# Shaping a helical minibinder against a DUF2344 protein

A tyrosine is the lone aromatic residue in this site on a bacterial DUF2344 domain-containing protein. Around it lie prolines, aliphatic side chains and charged residues, several of them arginines.

Target sequence: MGQVKYTYRFDFAKGGPSIYISHLDLLRLLGRAARRAELPVVLTEGFHPRMKIKLFRAVKLGVEADCETGEIVLKERRNENDIRKSWQKELPAGIVIQRLTFIP

Starting minibinder, 92 residues: RSELEEQLEAADRHVEDIARDVDQFKPRPSIAFLEASARWVRGKRREAARRGGRDGDPESRALVRRAREVLRRWARALRALRRRDRELRRRQ

Structures and changes in binding alike are computational predictions, not experimental observations. Each trial edits the best design so far, called the working design, and is compared with it. At the outset, the model cannot place the binder reliably on the target.

## The faces of helices 1 and 2

Trial 1, R13M+A32I, is computed to be unfavorable. It removes a charge from helix 1 and enlarges a small side chain on helix 2. The binder's placement remains uncertain, so contacts offer no explanation.

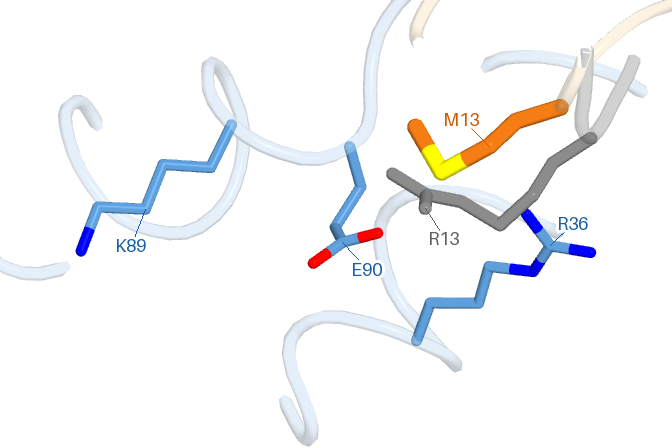
R13M near target Arg36, Lys89 and Glu90, with the old side chain gray, the new one orange and target residues blue. Each close-up shows one of several predicted models, with close polar atoms joined by dashes; the text counts only contacts that most of the models share.

In trial 2, W40F on helix 2 gives a poorer predicted binder. The ring shrinks and loses its NH group, but neither version docks reliably enough to show why that matters.

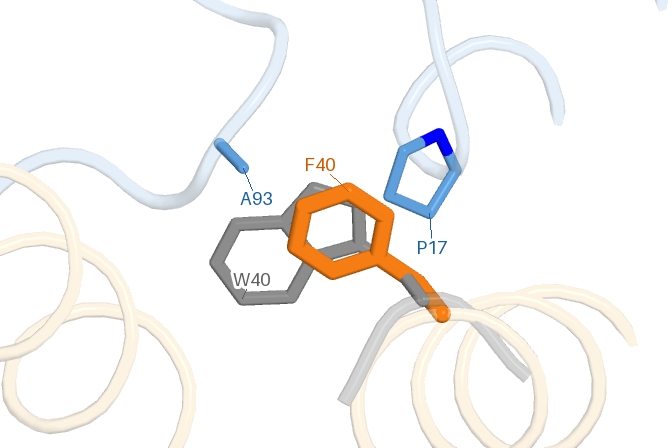
W40F with target Pro17 and Ala93.

Trial 3, F33Y on helix 2, is predicted to boost binding greatly. The binder now settles into a defined position, with its Tyr33 against target Pro17, Ser18 and Ile21. A ring with a polar tip plausibly suits this partly polar patch, although no hydrogen bond to the added hydroxyl is identified. Tyr33 enters the working design.

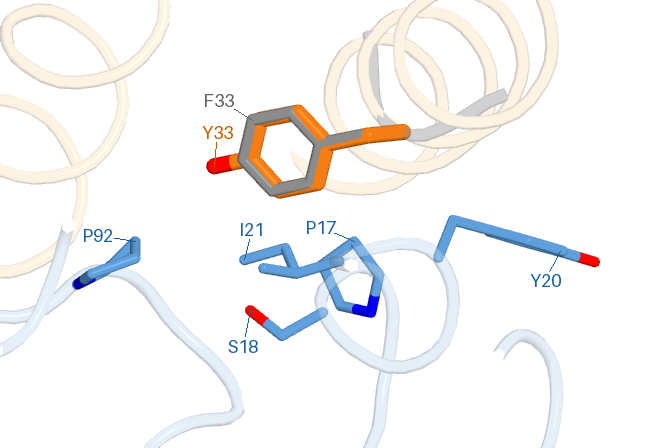
F33Y with target Pro17, Ser18, Tyr20, Ile21 and Pro92.

Trial 4, E6W near the start of helix 1, makes predicted binding much weaker. Binder Glu6 lies against target Lys89, whereas the tryptophan variant has no dependable placement. A bulky neutral ring may suit this charged edge less well than an acid.

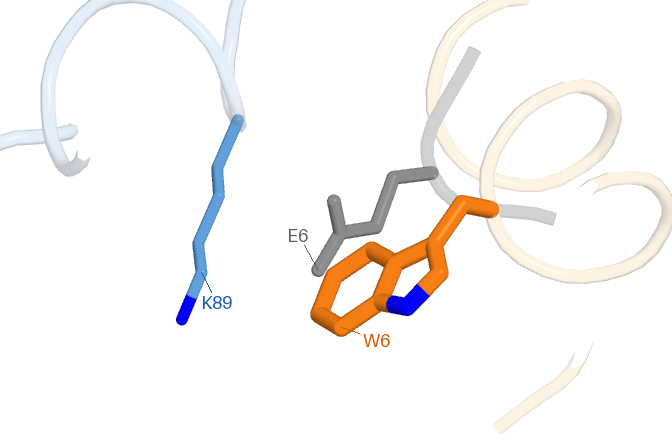
E6W with target Lys89.

In trial 5, R13E+Y33V is computed to be highly unfavorable. Binder Arg13 forms a salt bridge with target Glu90 and rests against target Arg36, despite their shared charge. Reversing that charge while removing the Tyr33 ring leaves the docking uncertain, and either edit could be responsible.

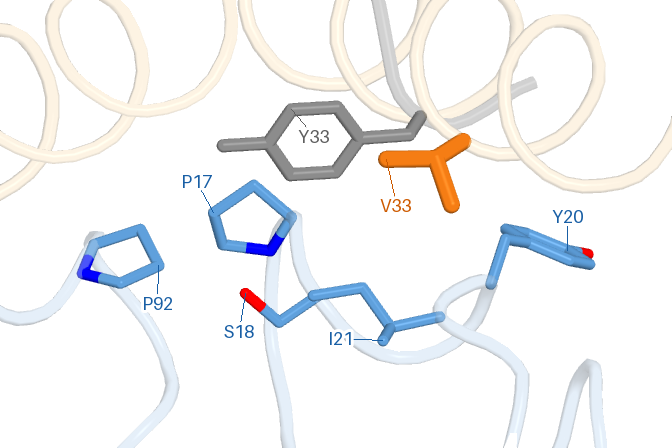
Y33V with target Pro17, Ser18, Tyr20, Ile21 and Pro92.

Trial 6, Q7N+R13V, is predicted to diminish binding sharply. Both helix 1 side chains become shorter, and the model can no longer position the binder. Asparagine may fall short of target Ala93, which binder Gln7 touches, and valine cannot form a salt bridge with target Glu90. Their effects cannot be separated.

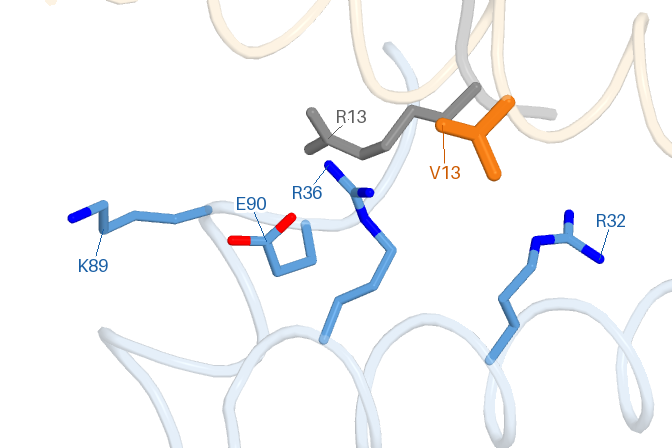
R13V with target Arg32, Arg36, Lys89 and Glu90.

Trial 7, R13E+F25Q, yields a far poorer predicted binder, again without a reliable placement. Besides reversing the charge that pairs with target Glu90, it removes the binder's Phe25 ring, which reaches from the loop between helices 1 and 2 to target Asp25. Neither edit is tested alone.

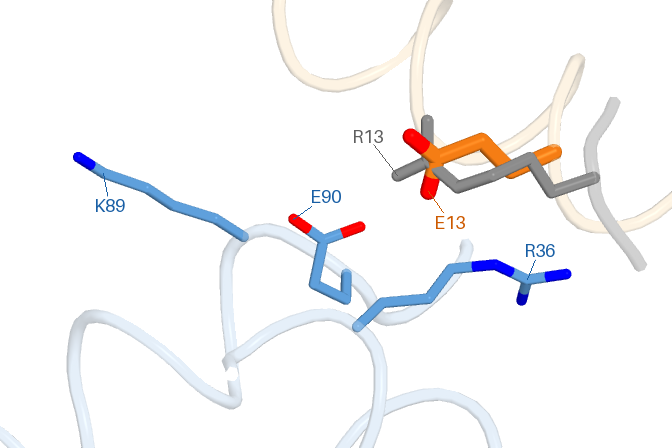
R13E, laid onto the earlier design's pose, with target Arg36, Lys89 and Glu90.

In trial 8, A10S+A32V is predicted to be very harmful. Binder Ala10 on helix 1 fits against target Glu90 and Leu91, and binder Ala32 on helix 2 against target Tyr20. With both replaced, the docking becomes indefinite. Added polarity at the first, branching at the second or weaker helix formation could each contribute.

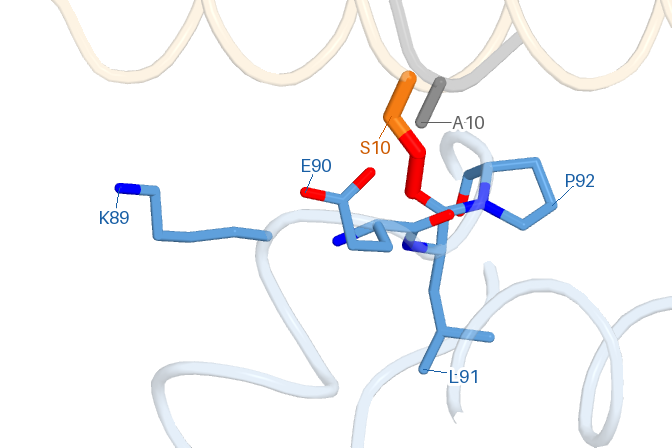
A10S with target Lys89, Glu90, Leu91 and Pro92.

## The connecting loop and helix 1

Trial 9, F25W, weakens predicted binding. Unlike phenylalanine, the larger loop residue keeps no consistent hold on the target, and the binder shifts. Binder His14 gains contact with target Pro92, and binder Pro29 with target Asp25. However, binder Ala10 leaves target Leu91, binder Asp17 loses its salt bridge to target Arg32, and a backbone hydrogen bond between binder Gln24 and target Arg28 disappears.

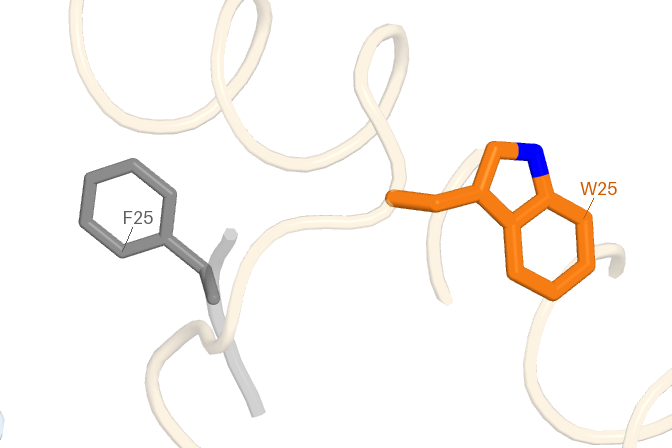
F25W, with the old binder laid onto the new pose and no target residue close enough to draw.

Trial 10, F25K, is computed to be unfavorable. Lysine might be expected to pair with target Asp25, but it finds no lasting partner. Although binder His14 reaches target Pro92, binder Glu6 and Ala10 lose their contacts along target Lys89 to Leu91. The phenyl ring may help seat the whole binder.

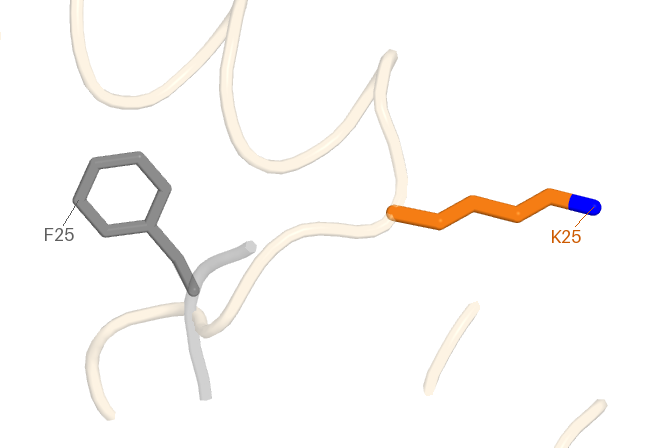
F25K, with the old binder laid onto the new pose and no target residue close enough to draw.

In trial 11, E6D+D21E is predicted to be helpful. Binder Asp6 on helix 1 still touches target Lys89, and binder Glu21 in the loop keeps the salt bridge to target Arg32. The backbone hydrogen bond between binder Gln24 and target Arg28 is lost. The contacts neither explain the gain nor single out an edit, and both are carried forward.

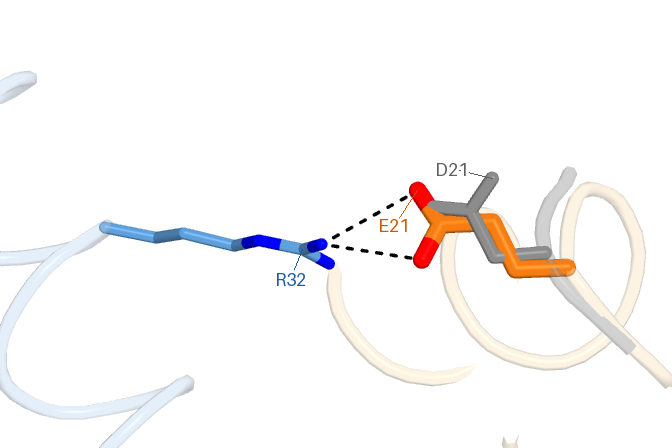
D21E with target Arg32.

Trial 12, H14Y on helix 1, makes predicted binding stronger. Histidine touches target Leu29, while tyrosine also reaches target Ile21. Broader coverage of these hydrophobic side chains probably outweighs the loss of contact between binder Asp6 and target Lys89. The working design takes Tyr14.

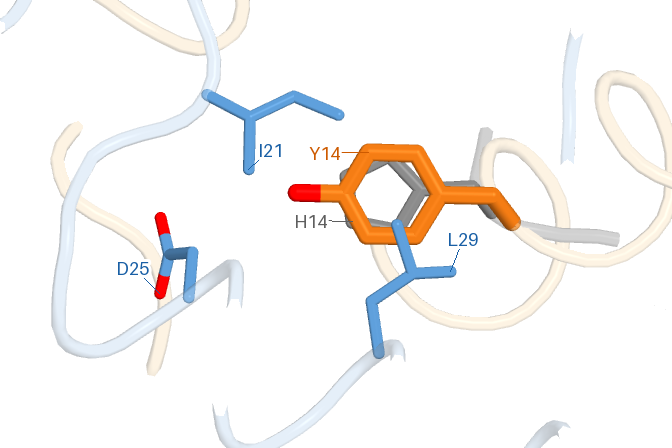
H14Y with target Ile21, Asp25 and Leu29.

Trial 13, F25V, gives a poorer predicted binder. Binder Phe25 by now lies against target Asp25 and Arg28, and valine engages neither consistently. Binder Glu21 gains a salt bridge to target Arg28, but binder Asp17 loses one to target Arg36. Since tryptophan and lysine also fare worse, the shape of the phenyl ring seems to matter more than hydrophobicity alone.

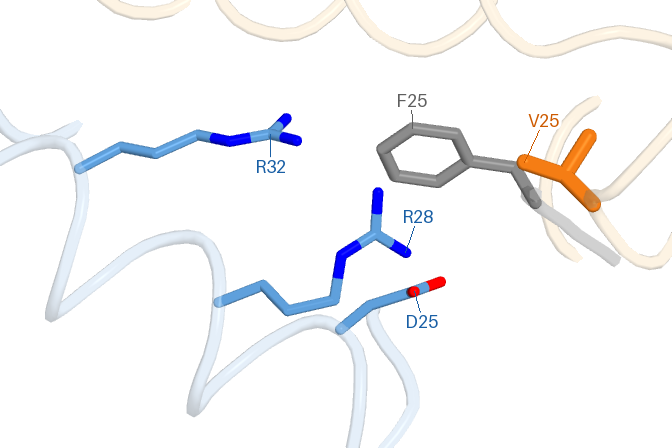
F25V with target Asp25, Arg28 and Arg32.

## Small, charged and aromatic positions on the helices

In trial 14, A11S on helix 1 is computed to be favorable. Alanine only grazes target Pro92, whereas serine sits against it and hydrogen-bonds to the backbone of target Ala93. That bond likely explains the gain, even though binder Ala10 leaves target Pro92 and binder Arg20 approaches the similarly charged target Arg36. Ser11 is retained.

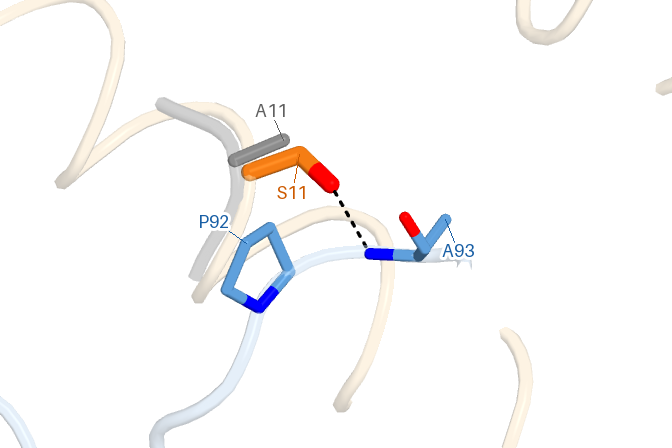
A11S with target Pro92 and Ala93.

Trial 15, R20N on helix 1, leaves predicted binding about the same. It removes a positive charge near target Arg32 and Arg36, and binder Asp6 regains target Lys89, but the asparagine has no regular partner. The apparent repulsion may cost little, and Arg20 stays.

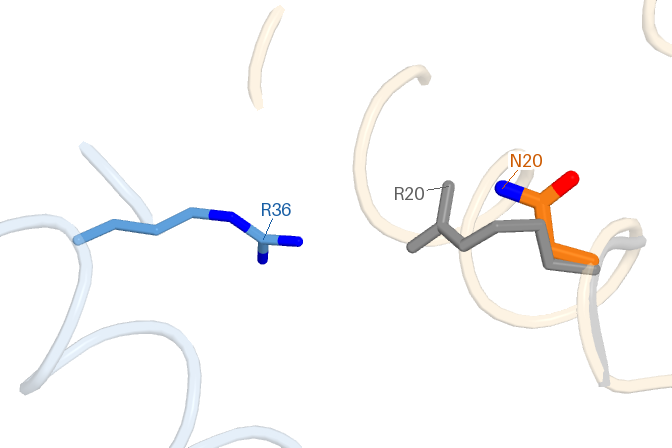
R20N with target Arg36.

Trial 16, R66L on helix 3, is predicted to be harmless but brings no clear gain. Neither side chain engages the target consistently, which probably accounts for the result. The edit is not kept.

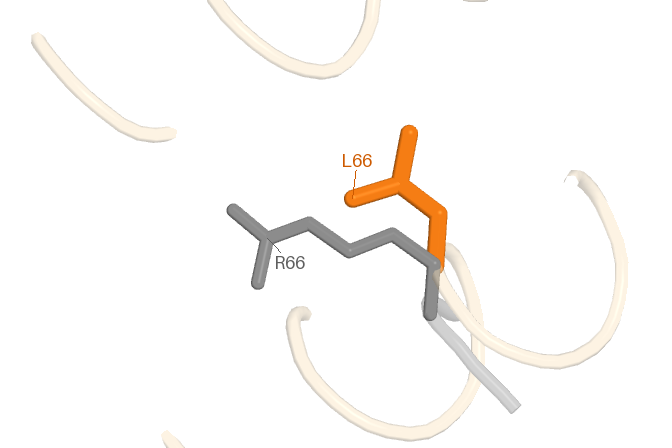
R66L, with no target residue close enough to draw.

In trial 17, D17Y+A36Y is predicted to diminish binding. On helix 2, binder Tyr36 extends alanine's contact with target Pro17 and Tyr20 to Gly16 and Ile19. On helix 1, binder Tyr17 merely leans on target Arg32, where aspartate forms salt bridges with Arg32 and Arg36. Binder Glu21 also loses its bridge to target Arg32. The lost charge pairs may outweigh the added surface, though neither edit is isolated.

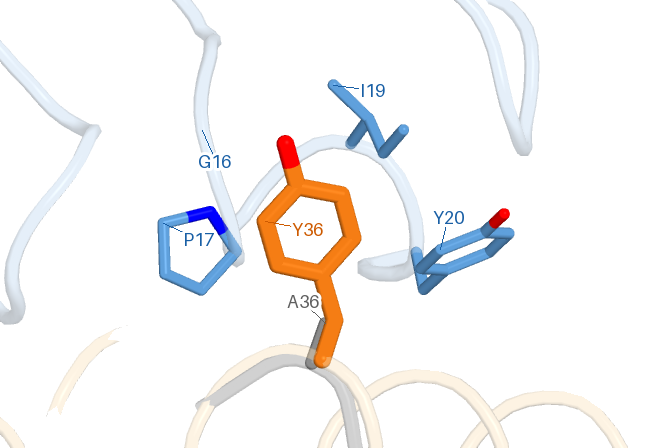
A36Y with target Gly16, Pro17, Ile19 and Tyr20.

Trial 18, A10L+S11D on helix 1, makes predicted binding far weaker. Leucine still meets target Glu90 and Leu91, and aspartate keeps the hydrogen bond to target Ala93 but leaves Pro92. Binder Trp40 loses target Pro17 and Ala93, despite new contacts from binder Tyr14 to target Pro92 and binder Ser37 to target Pro17. Added bulk, charge or both may unsettle the fit.

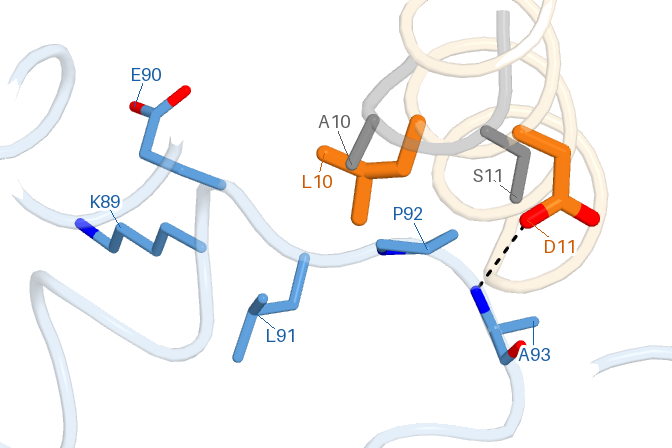
A10L+S11D with target Lys89, Glu90, Leu91, Pro92 and Ala93.

Trial 19, Y33R on helix 2, is computed to be strongly unfavorable. Arginine touches target Tyr20 but abandons Pro17, Ser18 and Ile21. A flexible, charged side chain probably covers this uncharged patch less well than tyrosine, so Tyr33 stays.

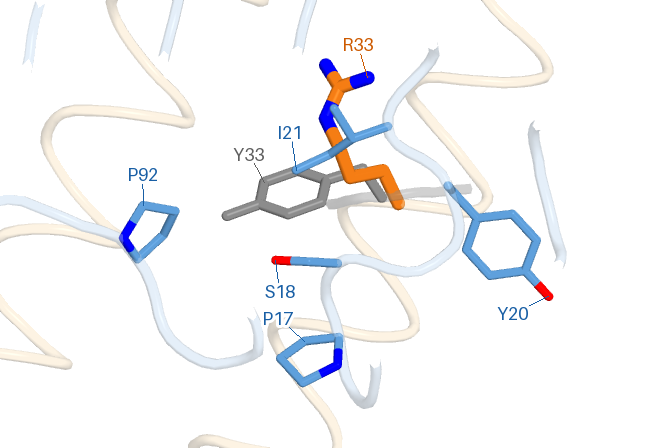
Y33R with target Pro17, Ser18, Tyr20, Ile21 and Pro92.

## The assembled interface

The best design overall is that of trial 14, carrying E6D+A11S+H14Y+D21E+F33Y. It is a far better predicted binder than the starting design, and its interface is modelled with confidence.

Final sequence: RSELEDQLEASDRYVEDIAREVDQFKPRPSIAYLEASARWVRGKRREAARRGGRDGDPESRALVRRAREVLRRWARALRALRRRDRELRRRQ

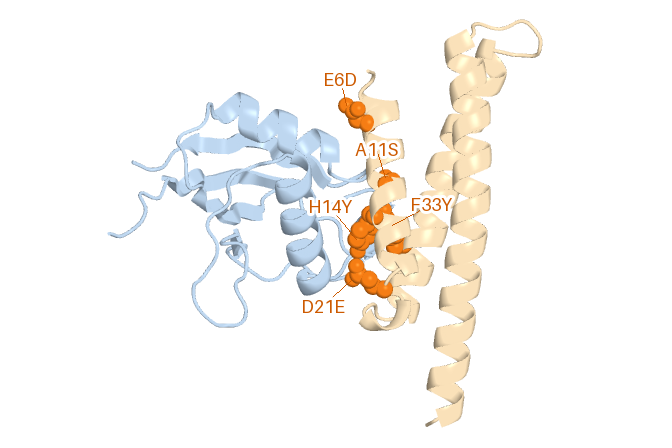
The final complex, with the target pale blue, the binder pale orange and side chains that differ from the start as orange spheres.

The predictions favor aromatic coverage of the target's uncharged patches: binder Tyr33 over target Pro17, Ser18 and Ile21, binder Tyr14 over target Ile21 and Leu29, and binder Trp40 against target Pro17 and Ala93. In the loop they favor binder Phe25 beside target Asp25 and Arg28, and on helix 1 a small hydrogen-bond donor, Ser11, facing the backbone of target Ala93.

Other preferences are less certain because they rest on paired edits. These include acids at binder positions 17 and 21 facing the target's arginines, binder Arg13 opposite target Glu90, and alanines at binder positions 10 and 32, against target Leu91 and Tyr20 respectively.

The predictions argue against tryptophan at binder position 6, arginine at 33, phenylalanine at 33 or 40, and tryptophan, lysine or valine at 25. They also caution against trading salt bridges for extra aromatic surface.